# Side-chain changes in a minibinder against an Apea-like HEPN domain protein

The target was an Apea-like HEPN domain-containing protein from Pseudomonadota.

Target sequence: MPIEDDGDIVRGLGFVSMYAAWVEEDVDDLLRMMSSIQEFDEKKQRWPISRKLDHAANLVAQLKSDELSALPDALLGAKDLFDRRNEFVHGRIYAGLDRTDYIKGGRPNAPTKTIASAELYALANEIWEYRGHLIGPQLFRLPRAVDNYAKLEPPKE

Starting binder sequence: NNSPEENAKQDAELGKGMLELAEEILAENPDVADPEEIMKSPKVQKKVLKFAKKLSKKVVKASPLSLKVIKQYAIKHIAQIRSQ

The predicted pose of the binder on its target:
């Protein structure tokens, strides 16, 4: 659900972090749905999200499904969202030590709608909207593609 | 015969619709703690079936697999909201 920017930086970071964790769960579910192609074990589940997105794009491409042919690029595009999240997380730490652009917006709890606040809430809402790209295929196109692949590529003994 | 880009857009809208369905179900059942018990309600089952029929107008009639995935995802998202 989209959230309103109230200028609170800590609240915005909370939403970015929470929504990013939910997107990572959606990616795990997508990879789990493709377990018959390649096992999704506990080691893979602990991979960084960027690596899991690469893996997911590769597995979807292996299905050779015309109806899903745009999904691999959409998965790879999500890496930008996580890169932007990391910039905010690391920037907060370095702004406390480095005194760069994060300070020129004032205190996180001040009544300021700086560029940093607007970027945080925009990022949170972009991450939320991205969930549709992961959830939608799992409702029918992806399970169908996995099932069809199993029929064309029977397991070797 | 949609293009891959049209399929991706349709899927994104349906995925967002799935999240909205789960949020609506939660809002209508605020006092029921267990998401699985919420899903037993006849009113909730009717909403899930209506959503599944919307899906099948674009592809194949709602199958047992599609209904199972929708219910599982609704339970998951309700649990996510309640844990925040």
């Amino acid at each position: 659900m989209p959230i309103e920017d109230d200028g609170d930086i800590v609240r915005g970071l909370g939403f970015v972090s929470m929504y990013a964790a939910w997107v990572e769960e959606d990616v795990d579910d997508l990879l789990r749905m493709m377990s018959s192609i390649q096992e999704f074990d506990e080691k893979k589940q602990r991979w960084p999200i960027s690596r899991k997105l690469d893996h997911a794009a590769n597995l979807v491409a292996q299905l050779k499904s015309d109806e899903l042919s745009a999904l691999p690029d959409a998965l790879l595009g999500a890496k930008d969202l996580f890169d932007r999240r990391n910039e905010f997380v690391h920037g907060r730490i370095y702004a406390g030590l480095d005194r760069t652009d994060y300070i020129k917006g004032g205190r996180p709890n001040a009544p300021t709608k700086t560029i940093a606040s607007a970027e945080l809430y925009a990022l949170a809402n972009e991450i939320w909207e991205y969930r549709g790209h992961l959830i939608g295929p799992q409702l029918f196109r992806l399970p169908r593609a996995v099932d069809n692949y199993a029929k064309l590529e029977p397991p070797k003994e | 015969n949609n293009s891959p880009e049209e399929n991706a857009k349709q899927d994104a809208e349906l995925g967002k619709g799935m999240l909205e369905l789960a949020e609506e179900i939660l809002a209508e059942n605020p006092d029921v703690a267990d998401p699985e018990e919420i899903m037993k309600s006849p009113k909730v089952q009717k909403k899930v079936l209506k959503f599944a029929k919307k899906l099948s107008k674009k592809v194949v009639k709602a199958s047992p697999l599609s209904l199972k995935v929708i219910k599982q995802y609704a339970i998951k998202h309700i649990a996510q909201i309640r844990s925040q």

All structures and outcomes here were computed rather than measured.

## F51->L

The F51->L variant, changed in binder helix 3, was predicted to bind less tightly than its parent, the starting design. Phenylalanine had grazed target L139, whereas leucine made no steady target contact. So light a touch hardly explains the loss, and the ring may also have supported the binder's own packing. F51 stayed.

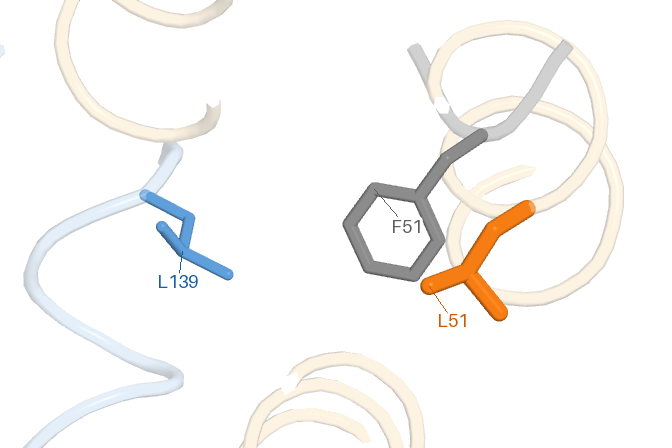
F51->L beside target L139, with the old side chain gray, the new one orange and the target blue. Here and below, any dashes link polar atoms that lie close in one sampled model; the text counts only contacts that most of the models share.

## E5->V/Q10->N

For E5->V/Q10->N in helix 1, the predicted binding verdict was neutral. Binder position 5 had no steady partner in either form. Q10 had hydrogen-bonded to target R141, and the shorter asparagine lost that bond, which therefore seemed dispensable. Neither change was kept.

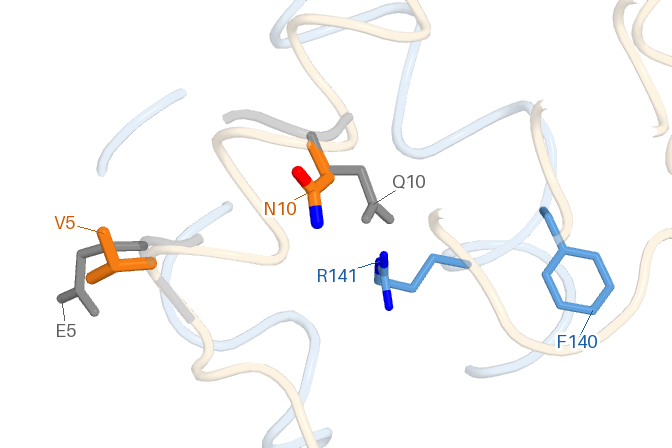
Q10->N and E5->V, with target F140 and R141.

## V59->F

V59->F in helix 3 moved predicted binding in neither direction. Valine already packed against target F140, and phenylalanine reached R141 as well. The smaller side chain apparently sufficed, and the parent stood.

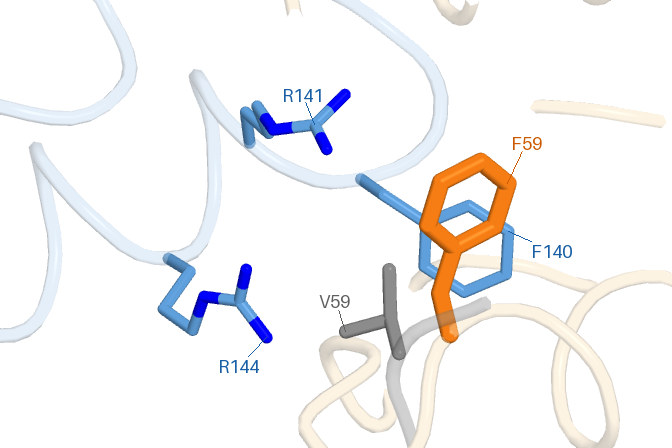
V59->F with target F140, R141 and R144.

## A8->L

The effect of A8->L in helix 1 was neutral for modelled binding. Alanine had only brushed target A70 and H133, while leucine rested against both, plus L71 and A74. Binder N7 lost its packing with target E67, possibly offsetting the added hydrophobic contact. A8 was retained.

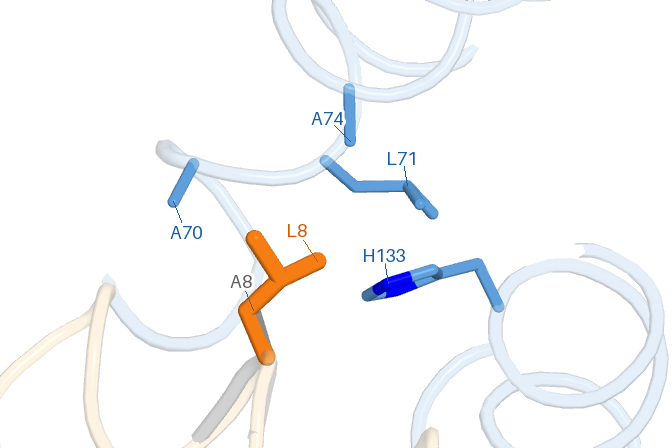
A8->L with target A70, L71, A74 and H133.

## N7->T/D11->F

The N7->T/D11->F variant, changed in helix 1, was predicted to bind far less tightly than the parent. Binder N7 had hydrogen-bonded to target R141 and the E67 backbone. Binder D11 had lain against target G136 and P137 and formed a salt bridge with R141.

The variant could not be placed reliably on the target and was dropped. Shortening one partner of the arginine and replacing the other with a bulky, uncharged ring probably dismantled a polar anchor, though neither change was tested alone.

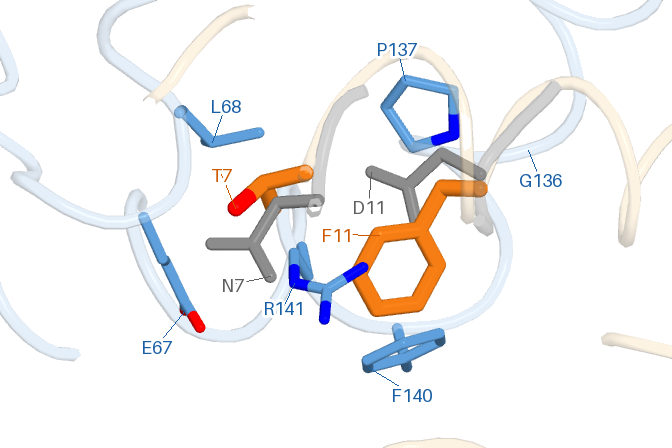
D11->F and N7->T laid onto the parent's pose, with target E67, G136, P137 and R141.

## Y73->Q

For Y73->Q in helix 4, the computed binding verdict was favorable. Like tyrosine, glutamine packed against target I135, but it added a hydrogen bond to Q138. Binder V69 gained contact with target M33 and Q138, while binder H77 lost its hydrogen bond to target R131. A slim, flexible amide may have suited this partly polar patch better than a ring. This variant became the parent.

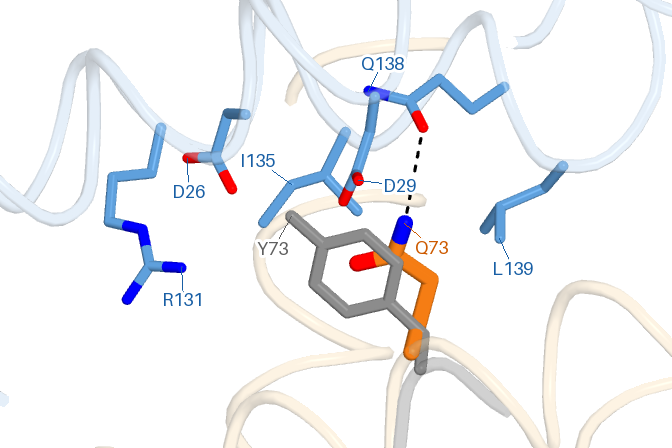
Y73->Q with target D26, D29, R131, I135, Q138 and L139.

## I81->Q/Q84->L

I81->Q/Q84->L, at the binder's C-terminal end, moved predicted binding upward. Position 81 in helix 4 merely traded a glancing contact with target W22 for one with W128. At the terminal position 84, glutamine had touched target M18 and W22, and leucine added M1 and F15.

Matching a nonpolar side chain to this methionine-rich, aromatic patch is a plausible explanation, but the two changes were not separated. Both were carried forward.

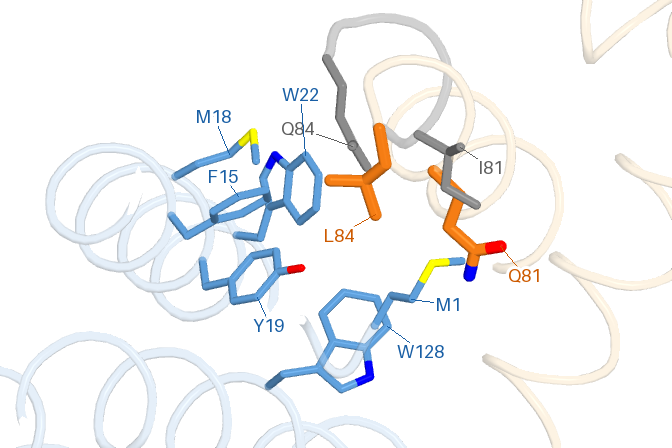
Q84->L and I81->Q, with the old binder laid onto the new pose, beside target M1, F15, M18, W22 and W128.

## L55->G

The effect of L55->G in helix 3 was favorable for predicted binding. Leucine had no steady target contact in this parent, and glycine only skimmed target F140. The gains lay elsewhere: binder F51 and I70 settled against target L139, and binder V59 reached target R141, although binder L65 lost target L139 and F140.

Glycine usually destabilizes a helix, but removing bulk here may have let its neighbors fit better. G55 entered the parent.

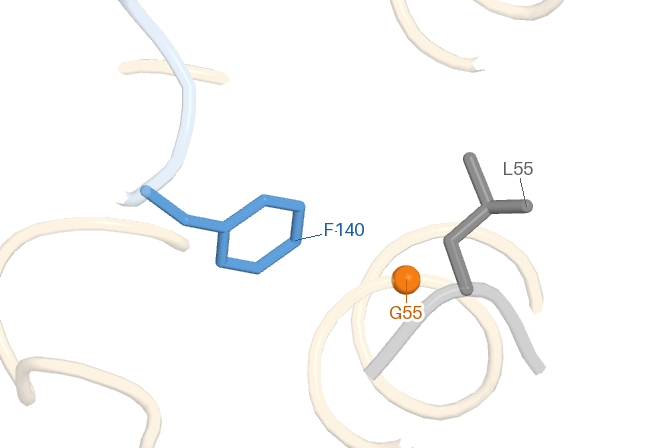
L55->G with target F140.

## S66->P

For S66->P in helix 4, the modelled binding verdict was neutral. Serine had brushed target L139, and proline packed against both L139 and F140. Binder I70 lost those same partners, suggesting that contact was simply redistributed. S66 stayed.

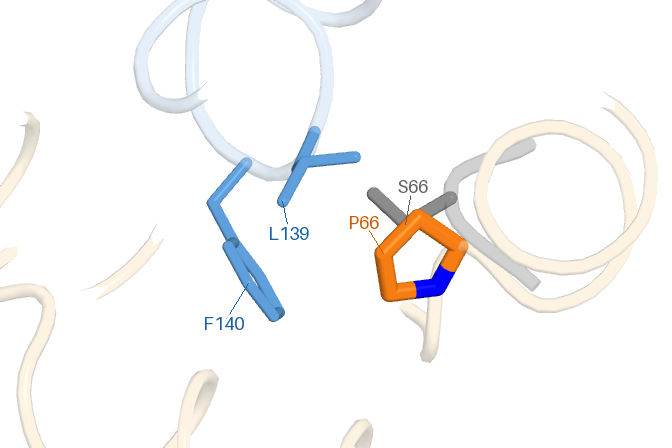
S66->P with target L139 and F140.

## V59->M

V59->M in helix 3 left predicted binding about level. Methionine lay against target F140 and R141, just as valine did in this parent. As with phenylalanine, a larger hydrophobic side chain brought no evident benefit, and valine was kept.

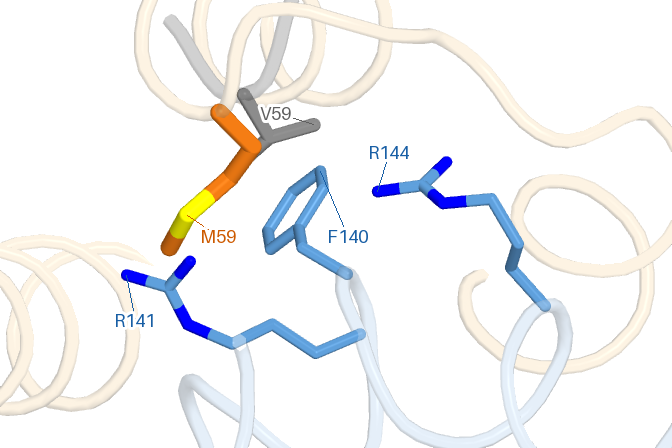
V59->M with target F140, R141 and R144.

## K16->Y/M18->K

The effect of K16->Y/M18->K in helix 1 was strongly unfavorable for predicted binding. Binder K16 had grazed target E129 and G132; tyrosine packed against both and hydrogen-bonded to the E129 backbone. At binder position 18, lysine kept methionine's contacts with target I135 and L139.

Those contacts now placed a charged residue against hydrophobic ones, where shedding water is costly. That is a likely cause, although the tyrosine cannot be excluded. The pair was discarded.

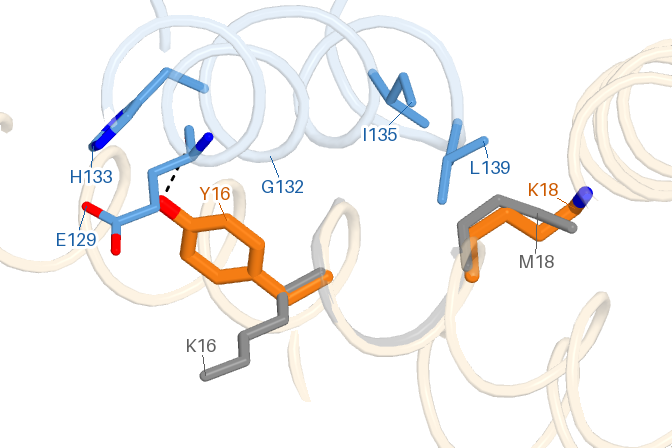
K16->Y and M18->K with target E129, G132, I135 and L139.

## Q80->F

The Q80->F variant, changed in helix 4, was expected to bind less tightly than the parent. Glutamine had rested on target W22 while hydrogen-bonding to E25 and R131. Phenylalanine touched all three but could make neither bond, probably leaving the charged groups less well satisfied. Binder Q73 also lost its bond to target Q138. Q80 was retained.

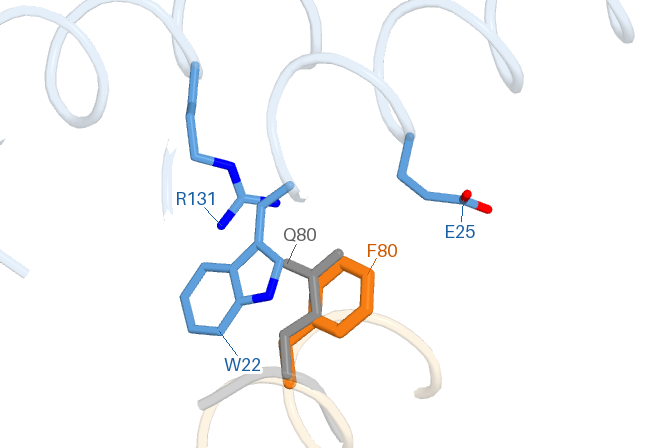
Q80->F with target W22, E25 and R131.

## A62->M

For A62->M, in the loop after helix 3, the predicted binding verdict was neutral. Alanine had no steady target contact, whereas methionine reached target F140. Meanwhile binder Q73 lost its hydrogen bond to target Q138, so gains and losses may have balanced. The parent stood.

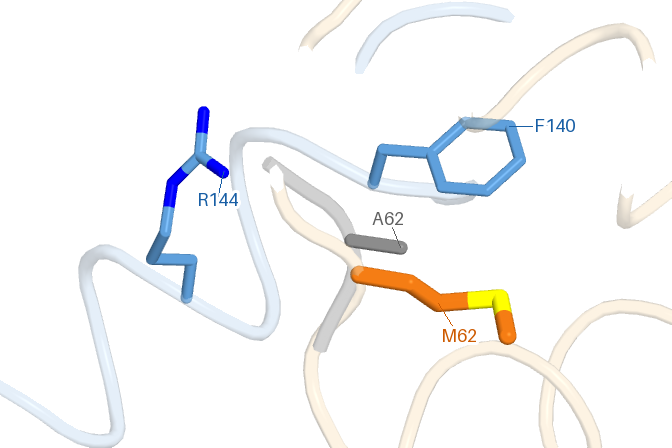
A62->M with target F140 and R144.

## S56->H

S56->H in helix 3 gave no clear shift in computed binding. Histidine turned serine's light touch on target F140 into fuller packing. Binder V59 and I70 already contacted that ring, perhaps leaving little to gain. S56 stayed.

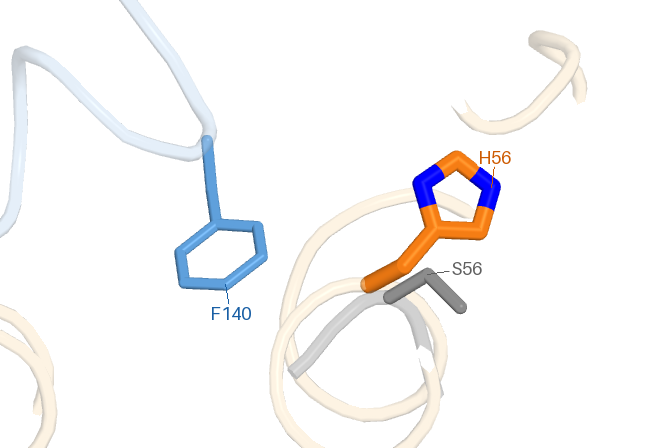
S56->H with target F140.

## Q81->F

The effect of Q81->F in helix 4 was neutral for predicted binding. Glutamine had skimmed target W22 and W128, and phenylalanine packed against M1 and W128. Binder Q73 lost contact with target L139, but the contacts did not clearly explain the lack of benefit. The change was not kept.

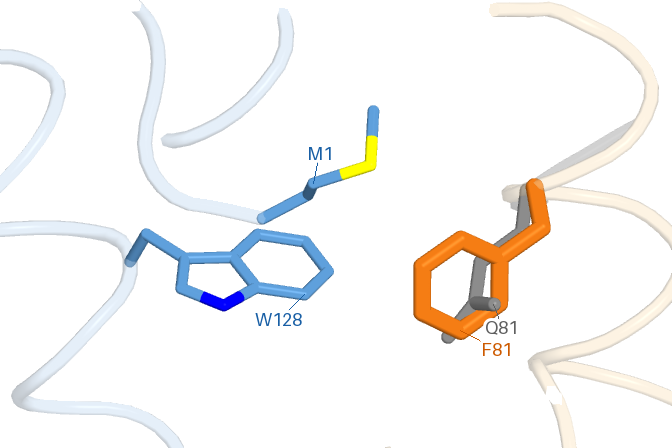
Q81->F with target M1 and W128.

## K61->Q

The K61->Q loop variant was predicted to bind about as tightly as the parent. Lysine had no steady target partner, while glutamine hydrogen-bonded through its backbone to target R144. Such a bond may add little where water can substitute for it. K61 remained.

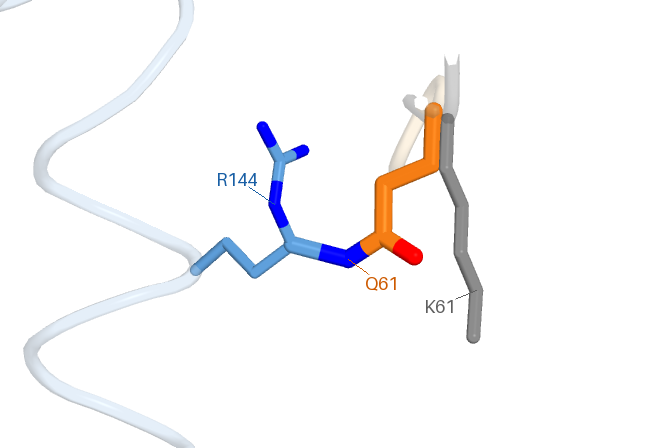
K61->Q with target R144.

## M18->L/K61->D

For M18->L/K61->D, the modelled binding verdict was neutral. In binder helix 1, leucine kept methionine's contact with target L139 but not I135. In the loop, aspartate only grazed target R144, forming no salt bridge. Tolerance of leucine was consistent with binder position 18 preferring a nonpolar residue, though it was never changed alone. Neither change was adopted.

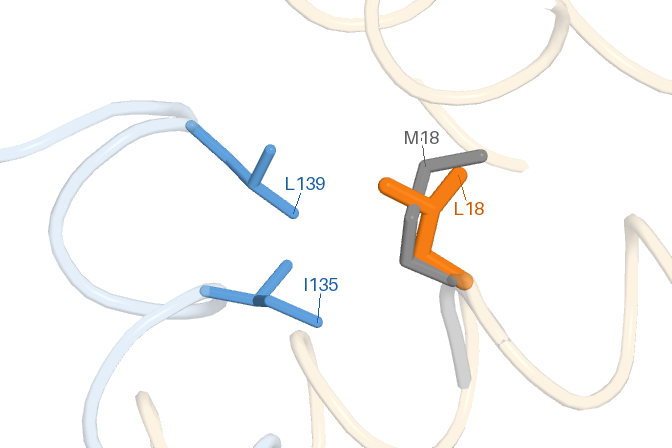
M18->L with target I135 and L139.

## Q73->R

Q73->R in helix 4 moved predicted binding downward. Arginine preserved glutamine's hydrogen bond to target Q138 and its packing with L139, and added a salt bridge to D29. However, nearby binder K76 switched its salt bridge from target D26 to E25, and lay near target R32 instead of R131. A second long, positive side chain may have disturbed this charge network more than it contributed. Q73 stayed.

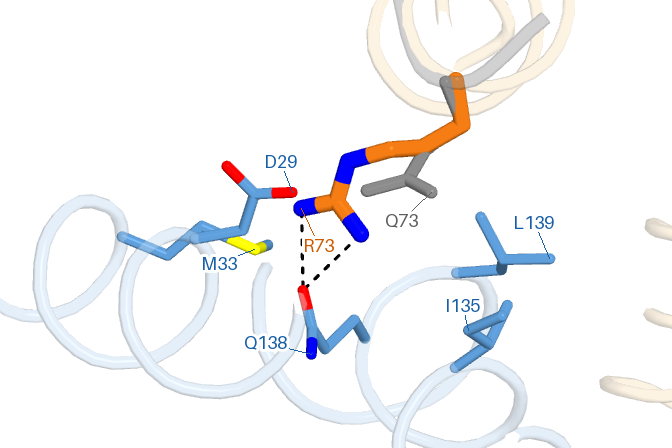
Q73->R with target D29, M33, I135, Q138 and L139.

## The final design and what the target wants

The best design carried L55->G/Y73->Q/I81->Q/Q84->L. It was predicted to bind far better than the start, with a confidently modelled interface.

Final binder sequence: NNSPEENAKQDAELGKGMLELAEEILAENPDVADPEEIMKSPKVQKKVLKFAKKGSKKVVKASPLSLKVIKQQAIKHIAQQRSL

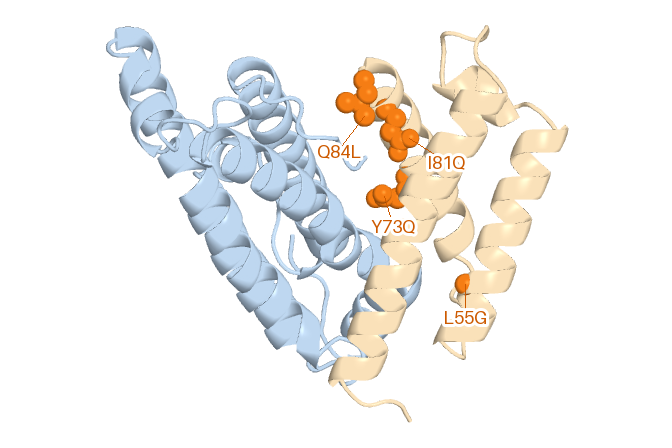
The final complex, with the target pale blue, the binder pale orange and side chains that differ from the start as orange spheres.

The predictions favored nonpolar side chains on two target patches. Target I135, L139 and F140 were covered by binder M18, L19, F51, V59 and I70, with phenylalanine preferred to leucine at 51 and glycine to leucine at 55. Target M1, F15, M18, Y19 and W22 received binder L84, which arrived together with Q81.

Around these patches, they favored well-matched polar partners: binder N7 and D11 for target R141, binder Q73 for target Q138, and binder Q80 for target E25 and R131. Binder K76, never varied, formed salt bridges with target D26 and D29.

They disfavored replacing binder N7 and D11 together, pairing lysine at 18 with tyrosine at 16, and putting phenylalanine at 80 or either tyrosine or arginine at 73. Larger side chains at binder positions 8, 56, 59, 62 and 81 were tolerated, but their extra bulk brought no predicted gain.